Interviewer: The target is a response regulatory domain-containing protein, possibly just one domain of it: MARILIADDSETITTLLATALQSSGYEVEVATDGNQAYQMGLESEHDLAILDQLMPGLLGLEVIDRWREAGIETPVIILTGVDDERTAVESLDRGAVDFVRKPFRLPELMARIRQRI

The starting design is a 93-residue minibinder: MSFIEMLLDNLVDMGPSNDEELFSILKFYLELDEFEEILKSARVLKKRRKKEVKEAEKEDPESEETKLIKRDIKQLKNIERYAEDLIEELKSQ

In silico complex, binder last:
């Protein structure tokens, strides 16, 4: 059973996404800020992380940086804002395996997740 | 259990909070038919919870179980109202 970490400070988004992932048979952990996401990635292994870029504490890309410095190679999909095209492209340069703009289409995001696990 | 049924259960468990904010966000992530399914499922679950609260009240009208079921019914009524309003809005476009 694949384990997925999601990090977003919107309870609505995390509830929606966690529900979709759980209904597809994934095990899900939820972080509500970047610092929590960083710590959870240190404390256990995940097959994929889905990180919002703009969160309290560490930004999504900063979480990736910190994980790589700590030797954590968890694949990451970055969620970006609608007007943040530079962060979307930068995500791939800084080690994300993909990026998805918010608001996203659930079937599309689920397909990208399946591709990366 | 379907994705929408699981989502509805989780939305009810979030509690009586920012339902207006909830649907203002969800409208960007779900489609009309999914809101129609939410409405249908909420009505079914509310009917079931109303039967359950009648039984819980016979046992103890002030129990924590009775209070929780009443809270769930209130949340389901709110979800119904917001889903109905959004569906009508989407159909009128």
């Amino acid at each position: 059973m694949a384990r997925i970490l999601i990090a977003d400070d919107s309870e609505t988004i995390t509830t929606l996404l966690a529900t979709a992932l759980q209904s597809s048979g994934y095990e899900v952990e939820v972080a509500t800020d970047g610092n929590q996401a960083y710590q959870m990635g240190l404390e256990s292994e995940h097959d994929l992380a889905i990180l919002d870029q703009l969160m309290p504490g560490l930004l999504g890309l900063e979480v990736i940086d910190r994980w790589r410095e700590a030797g954590i190679e968890t694949p990451v999909i970055i969620l970006t804002g609608v007007d943040d095209e530079r962060t979307a492209v930068e995500s791939l340069d800084r080690g994300a395996v993909d990026f998805v703009r918010k608001p996203f289409r659930l079937p599309e995001l689920m397909a990208r997740i399946r591709q990366r696990i | 259990m379907s994705f929408i049924e699981m989502l509805l259960d989780n939305l009810v468990d979030m509690g009586p909070s920012n339902d207006e904010e909830l649907f203002s966000i969800l409208k960007f992530y779900l489609e009309l038919d999914e809101f129609e399914e939410i409405l249908k499922s909420a009505r079914v679950l509310k009917k079931r919870r109303k039967k359950e609260v009648k039984e819980a009240e016979k046992e103890d009208p002030e129990s924590e179980e009775t209070k929780l079921i009443k809270r769930d019914i209130k949340q389901l009524k709110n979800i119904e109202r917001y889903a109905e309003d959004l569906i009508e809005e989407l159909k009128s476009q």

How does it sit on the target?

Designer: Every structure and binding effect discussed here is computed, not measured. The binder lays its first two helices against a target helix and nearby loops. From helix 1, Phe3 rests on the target's Thr19, Ala20 and Leu106, Met6 on Ser23, Leu7 on Leu16 and Thr19, and Met14 on Glu11 and Thr15, while Asn10 hydrogen-bonds to Thr19.

From helix 2, Leu22, Ile25 and Leu26 gather around the target's Thr12, with Ile25 also reaching Ile13 and Leu26 reaching Leu16. Binder Phe28 meets target Pro103, and binder Tyr29 lies against Ile13, Leu16, Pro103 and Phe104. In the following loop, binder Glu31 forms a salt bridge with target Arg105. Each trial alters the best design so far, which we call the parent.

Interviewer: Is the E31P variant a stronger binder than the parent, or a weaker one?

Designer: A far weaker one, by prediction. Proline removes the negative charge that pairs with target Arg105 and restricts the backbone of the binder's loop. Either could matter, but the variant cannot be placed reliably on the target, so its contacts are unknown.

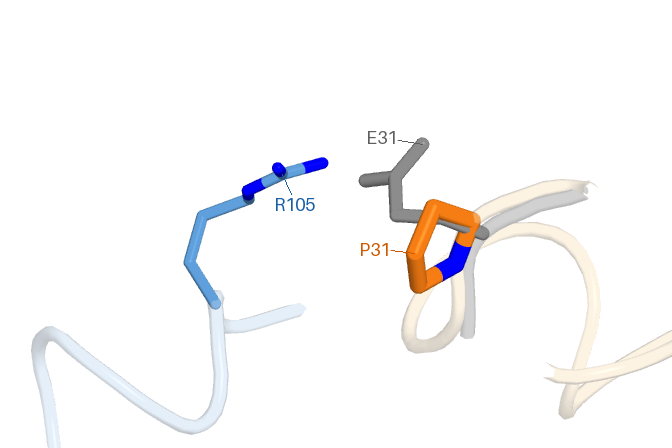
E31P, overlaid on the parent's pose beside target Arg105, with the old side chain gray, the new one orange and target residues blue. In every panel, a dashed line is a polar contact in that particular model; the text follows the consensus of the predictions, so the two can differ.

Interviewer: Does L26F make the binder stick better?

Designer: No, predicted binding is much worse. Binder Leu26 fits against target Thr12 and Leu16, whereas phenylalanine yields no dependable pose. Both side chains are hydrophobic, so I infer that the larger, rigid ring suits this space poorly.

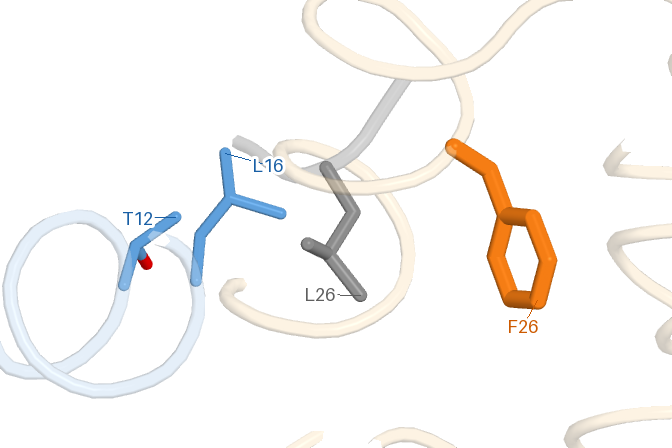
L26F with target Thr12 and Leu16.

Interviewer: What is the effect of L26Q, in brief?

Designer: Strongly negative in the prediction. Glutamine brings a polar amide to where leucine meets target Thr12 and Leu16, and the binding arrangement is again uncertain. Taken with phenylalanine, this suggests that the site needs both leucine's shape and its nonpolar character.

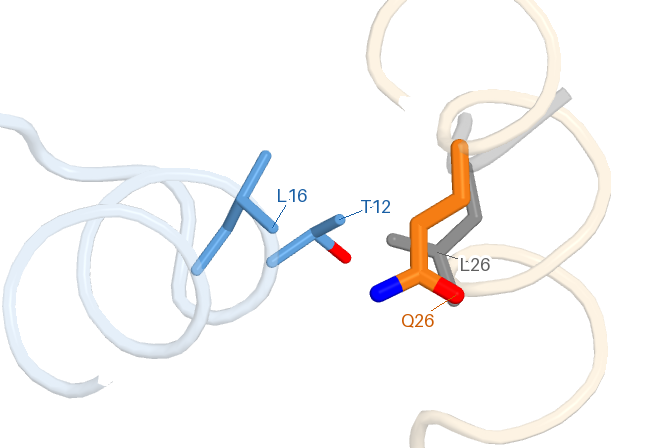
L26Q with target Thr12 and Leu16.

Interviewer: Does N10D bring about stronger binding than the parent's?

Designer: No, computed binding weakens sharply. Binder Asn10 hydrogen-bonds to target Thr19, and with aspartate no convincing complex emerges. Aspartate is nearly the same size, but it is charged and its side chain cannot donate a hydrogen bond. Either difference might explain the loss.

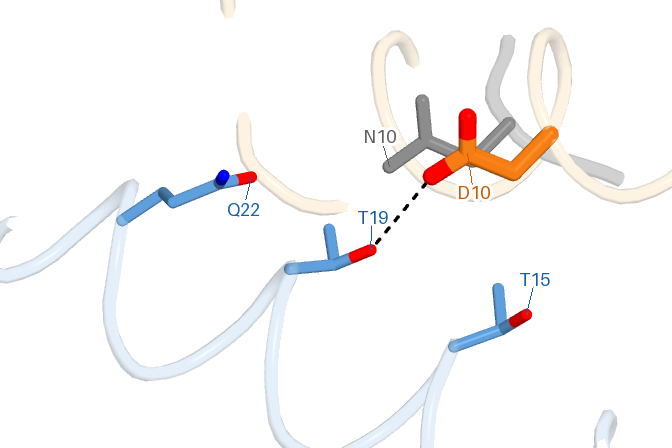
N10D with target Thr15, Thr19 and Gln22.

Interviewer: How does the E31M substitution alter the interaction?

Designer: The modelled interaction is greatly diminished, with no trustworthy pose. Methionine leaves the backbone freer than proline does, yet neither can form the salt bridge to target Arg105. That points to the missing carboxylate as their shared problem. The starting design remains the parent.

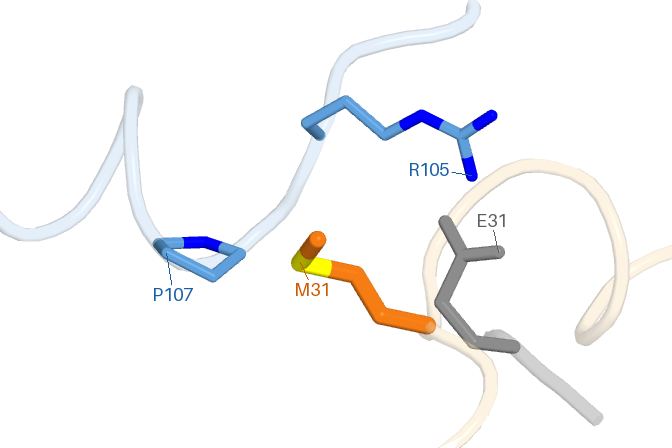
E31M with target Arg105 and Pro107.

Interviewer: Which better describes the F3Y variant, stronger or weaker?

Designer: Weaker, as predicted. Tyrosine keeps phenylalanine's contacts with target Thr19, Ala20 and Leu106, but binder Leu26 comes away from target Leu16. Accommodating the added hydroxyl may shift the binder enough to loosen the packing of its second helix.

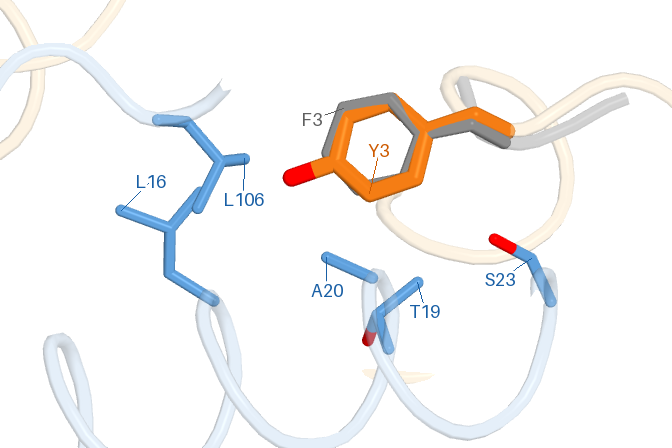
F3Y with target Leu16, Thr19, Ala20, Ser23 and Leu106.

Interviewer: Does L22S help the binder hold on to the target?

Designer: Yes, it improves predicted binding greatly. Leucine at this helix 2 position simply leans on target Thr12, while serine keeps the contact and adds a hydrogen bond. Threonine carries a hydroxyl, so a small polar neighbor is reasonable, though this trial cannot separate the new bond from the reduced bulk. The L22S variant becomes the parent.

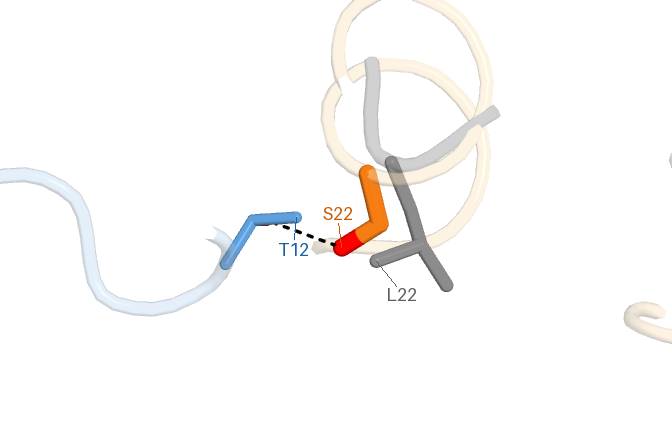
L22S with target Thr12.

Interviewer: What does E21K do to binding?

Designer: Neutral, says the prediction. Binder position 21 is on helix 2, but neither glutamate nor lysine holds a lasting contact with the target, which probably explains why reversing the charge matters so little. The parent keeps Glu21.

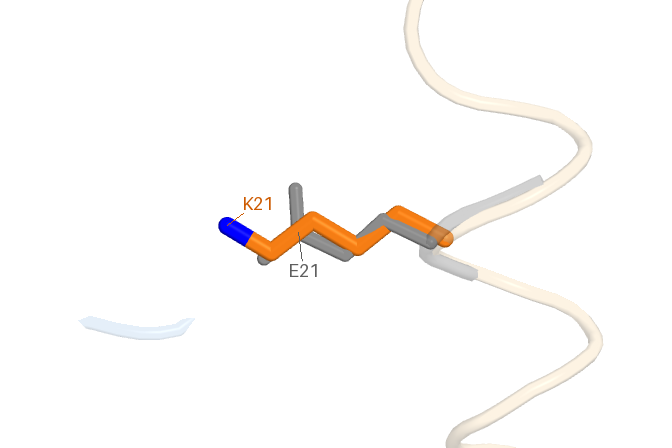
E21K, with no target residue near enough to draw.

Interviewer: Does M6Q give stronger binding?

Designer: No, computed binding roughly matches the parent's. In this parent, Met6 lies against target Gln22 and Ser23. Glutamine replaces that packing with a hydrogen bond to Ser23, apparently an even trade on this polar patch. The substitution is not carried forward.

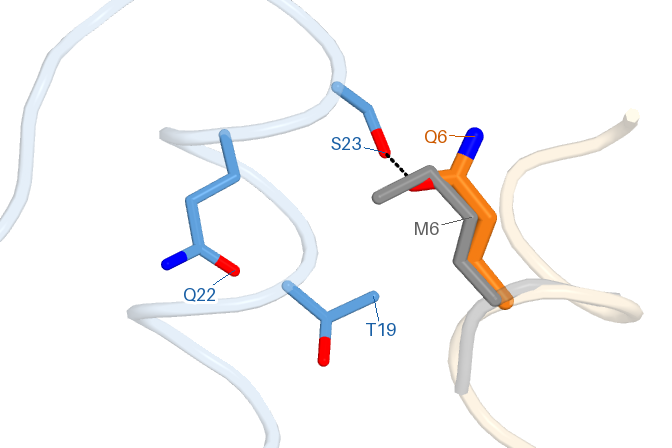
M6Q with target Thr19, Gln22 and Ser23.

Interviewer: Describe how F28Y changes the interaction.

Designer: It leaves the predicted interaction essentially unaltered. Either ring rests on target Pro103, and aromatic faces generally pair well with proline. The extra hydroxyl gains no contact and seems to be tolerated here, unlike at binder position 3. Phe28 stays.

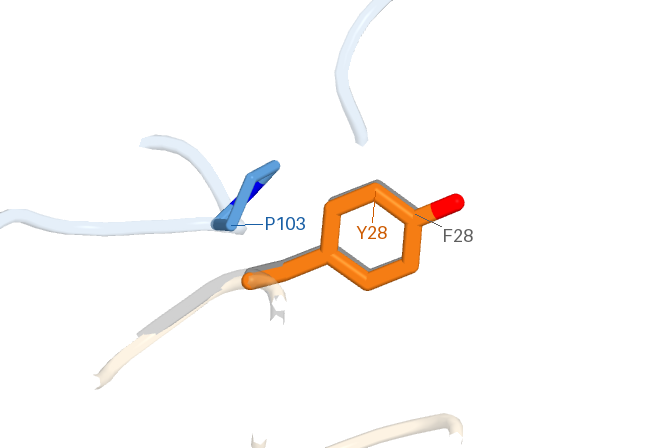
F28Y with target Pro103.

Interviewer: Is the S22A variant stronger or weaker than the parent?

Designer: Neither; it is expected to bind about equally. Alanine still touches target Thr12 but gives up serine's hydrogen bond. The earlier gain therefore probably owes more to replacing a bulky leucine with something small than to the hydroxyl. The parent retains Ser22.

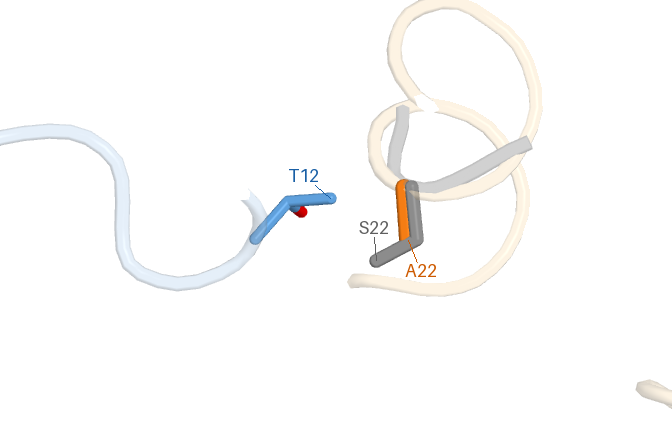
S22A with target Thr12.

Interviewer: Does the binder stick better with M6R?

Designer: No, modelled binding stays roughly where it is. Methionine's packing on target Gln22 and Ser23 gives way to an arginine that only grazes Thr19 and Ser23. Since methionine, glutamine and arginine fare alike, this position seems to contribute little. Met6 is kept.

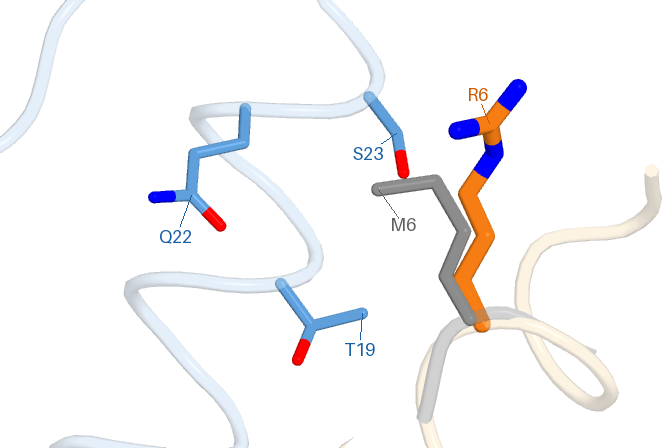
M6R with target Thr19, Gln22 and Ser23.

Interviewer: What is the effect of F3S on binding?

Designer: Negative, and by a large predicted margin. The ring covering target Thr19, Ala20 and Leu106 is gone, and serine merely brushes Thr19 and Ser23. Binder Leu7 also loses target Leu16, and binder Ser22 loses its bond and packing with Thr12.

New contacts do appear: binder Met6 with target Thr19, binder Leu11 with Thr15, and a hydrogen bond from binder Asn10 to Gln22. I read this as the binder shifting into a poorer position without its aromatic anchor.

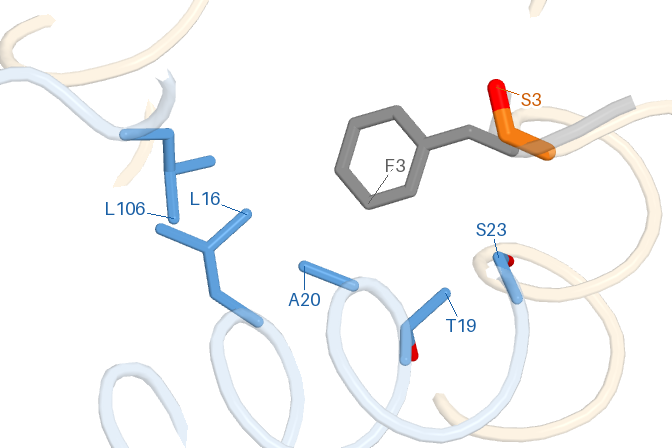
F3S with target Leu16, Thr19, Ala20, Ser23 and Leu106.

Interviewer: Does stronger binding result from I25F?

Designer: No, predicted binding weakens. Binder Ile25 sits against target Thr12 and Ile13, whereas phenylalanine hardly reaches Thr12. Binder Ser22 loses its hold on Thr12 and binder Phe3 leaves Leu106, although binder Ser17 gains a hydrogen bond to target Glu11. The ring probably cannot settle where the compact isoleucine does, and Ile25 stays.

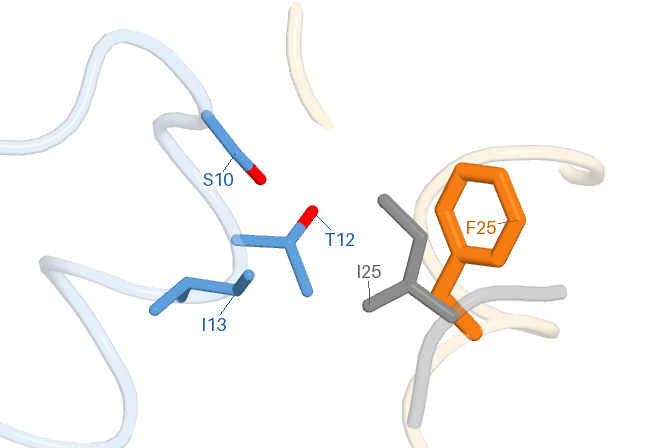
I25F with target Ser10, Thr12 and Ile13.

Interviewer: How does S92A affect the interaction?

Designer: The computed interaction is enhanced. Binder position 92 lies in helix 4, and neither residue there keeps contact with the target. Elsewhere, binder Ser17 gains a hydrogen bond to target Glu11, binder Ser22 trades its earlier bond and packing with Thr12 for a backbone hydrogen bond, and binder Ile25 loses Ile13.

Alanine generally favors helices more than serine does, but the contacts offer no clear explanation. This variant, carrying L22S and S92A, becomes the parent.

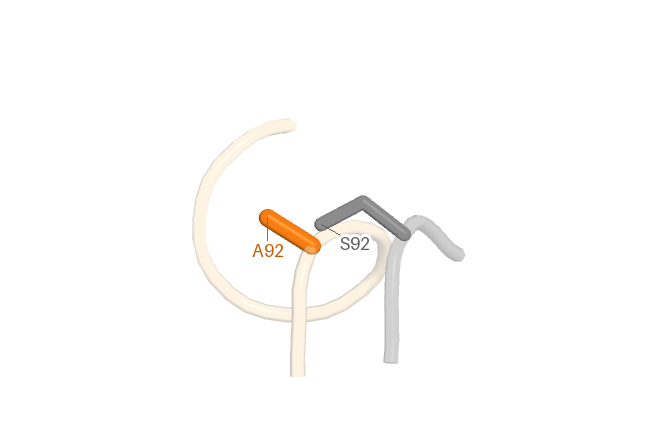
S92A, with no target residue near enough to draw.

Interviewer: Does E80I make a stronger binder or a weaker one?

Designer: A weaker one, according to the prediction. Neither side chain at this helix 4 position engages the target. The contacts revert to the previous parent's pattern: binder Ser17 loses target Glu11, binder Ser22 returns to its earlier hold on Thr12, and binder Ile25 regains Ile13. Why a distant substitution does this is unclear, and Glu80 is retained.

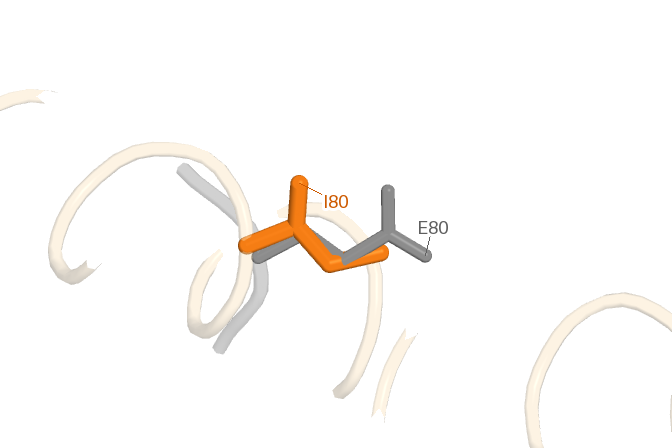
E80I, with no target residue within drawing range.

Interviewer: Does F23V improve the binder's grip?

Designer: No, it makes predicted binding far worse. Binder Phe23 makes only glancing contact with target Thr12, yet the valine variant has no reliable placement. So slight a contact hardly explains the loss. The ring may support the binder's own fold, which a smaller residue less suited to helices could unsettle.

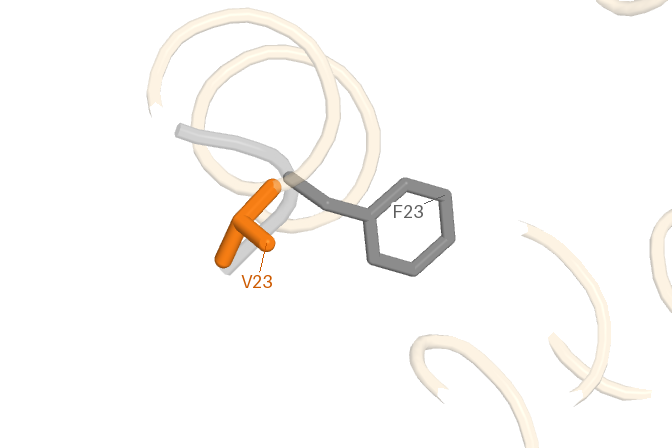
F23V overlaid on the parent's pose, with no target residue near enough to draw.

Interviewer: Briefly, what is the effect of L7Y?

Designer: Strongly negative, as modelled. Tyrosine keeps leucine's contacts with target Leu16 and Thr19 and adds Thr15, which binder Asn10 now touches too. However, binder Leu26 loses target Leu16, as it does with F3Y. The larger ring may wedge helix 2 away, at a cost that the added contacts do not repay.

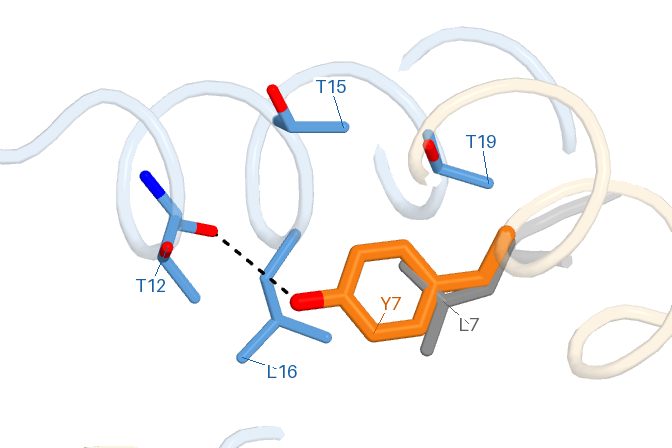
L7Y with target Thr12, Thr15, Leu16 and Thr19.

Interviewer: Does D19N strengthen binding relative to the parent?

Designer: No, binding is expected to weaken. This binder loop position has no persistent target contact with or without its charge. Nearby, the hydrogen bond to target Glu11 passes from binder Ser17 to Asn18, and binder Ser22 swaps its backbone bond to Thr12 for its earlier bond and packing. Aspartate may help organize the loop leading into helix 2, though the contacts do not establish that. Asp19 stays.

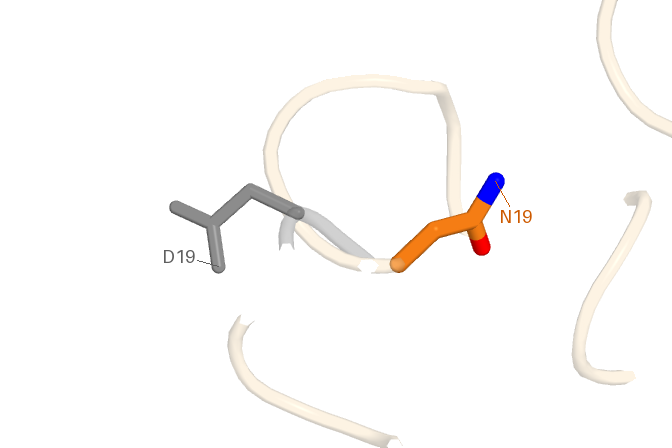
D19N, with no target residue within drawing range.

Interviewer: Which design is best overall?

Designer: The one carrying L22S and S92A, which is predicted to bind far better than the start and has a confidently modelled interface: MSFIEMLLDNLVDMGPSNDEESFSILKFYLELDEFEEILKSARVLKKRRKKEVKEAEKEDPESEETKLIKRDIKQLKNIERYAEDLIEELKAQ

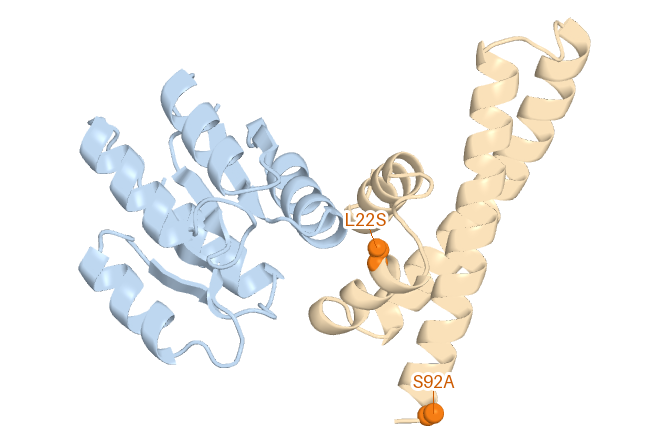
The final complex, with the target pale blue, the binder pale orange and the substituted Ser22 and Ala92 side chains as orange spheres.

Interviewer: What does this target want from a binder?

Designer: The predictions favor closely fitted hydrophobic side chains along the target helix: binder Phe3 over Thr19 and Ala20, binder Leu7 and Leu26 around Leu16, and binder Ile25 against Thr12. They also favor a small residue at binder position 22, serine or alanine, and asparagine over aspartate at position 10, facing target Thr19. Either phenylalanine or tyrosine serves at binder position 28 against target Pro103. Binder Met14 and Tyr29 also make contacts in the final design, but no trial tests them.

Binder positions 6 and 21 tolerate the substitutions tried. Asp19, Phe23, Glu80 and Ala92 are preferred in the binder despite little or no direct contact, and so is Glu31, although its salt bridge is not among the final contacts. For predicted binding, avoid aromatic rings at binder positions 7, 25 and 26, a polar amide at 26, and either shrinking Phe3 or adding a hydroxyl to it.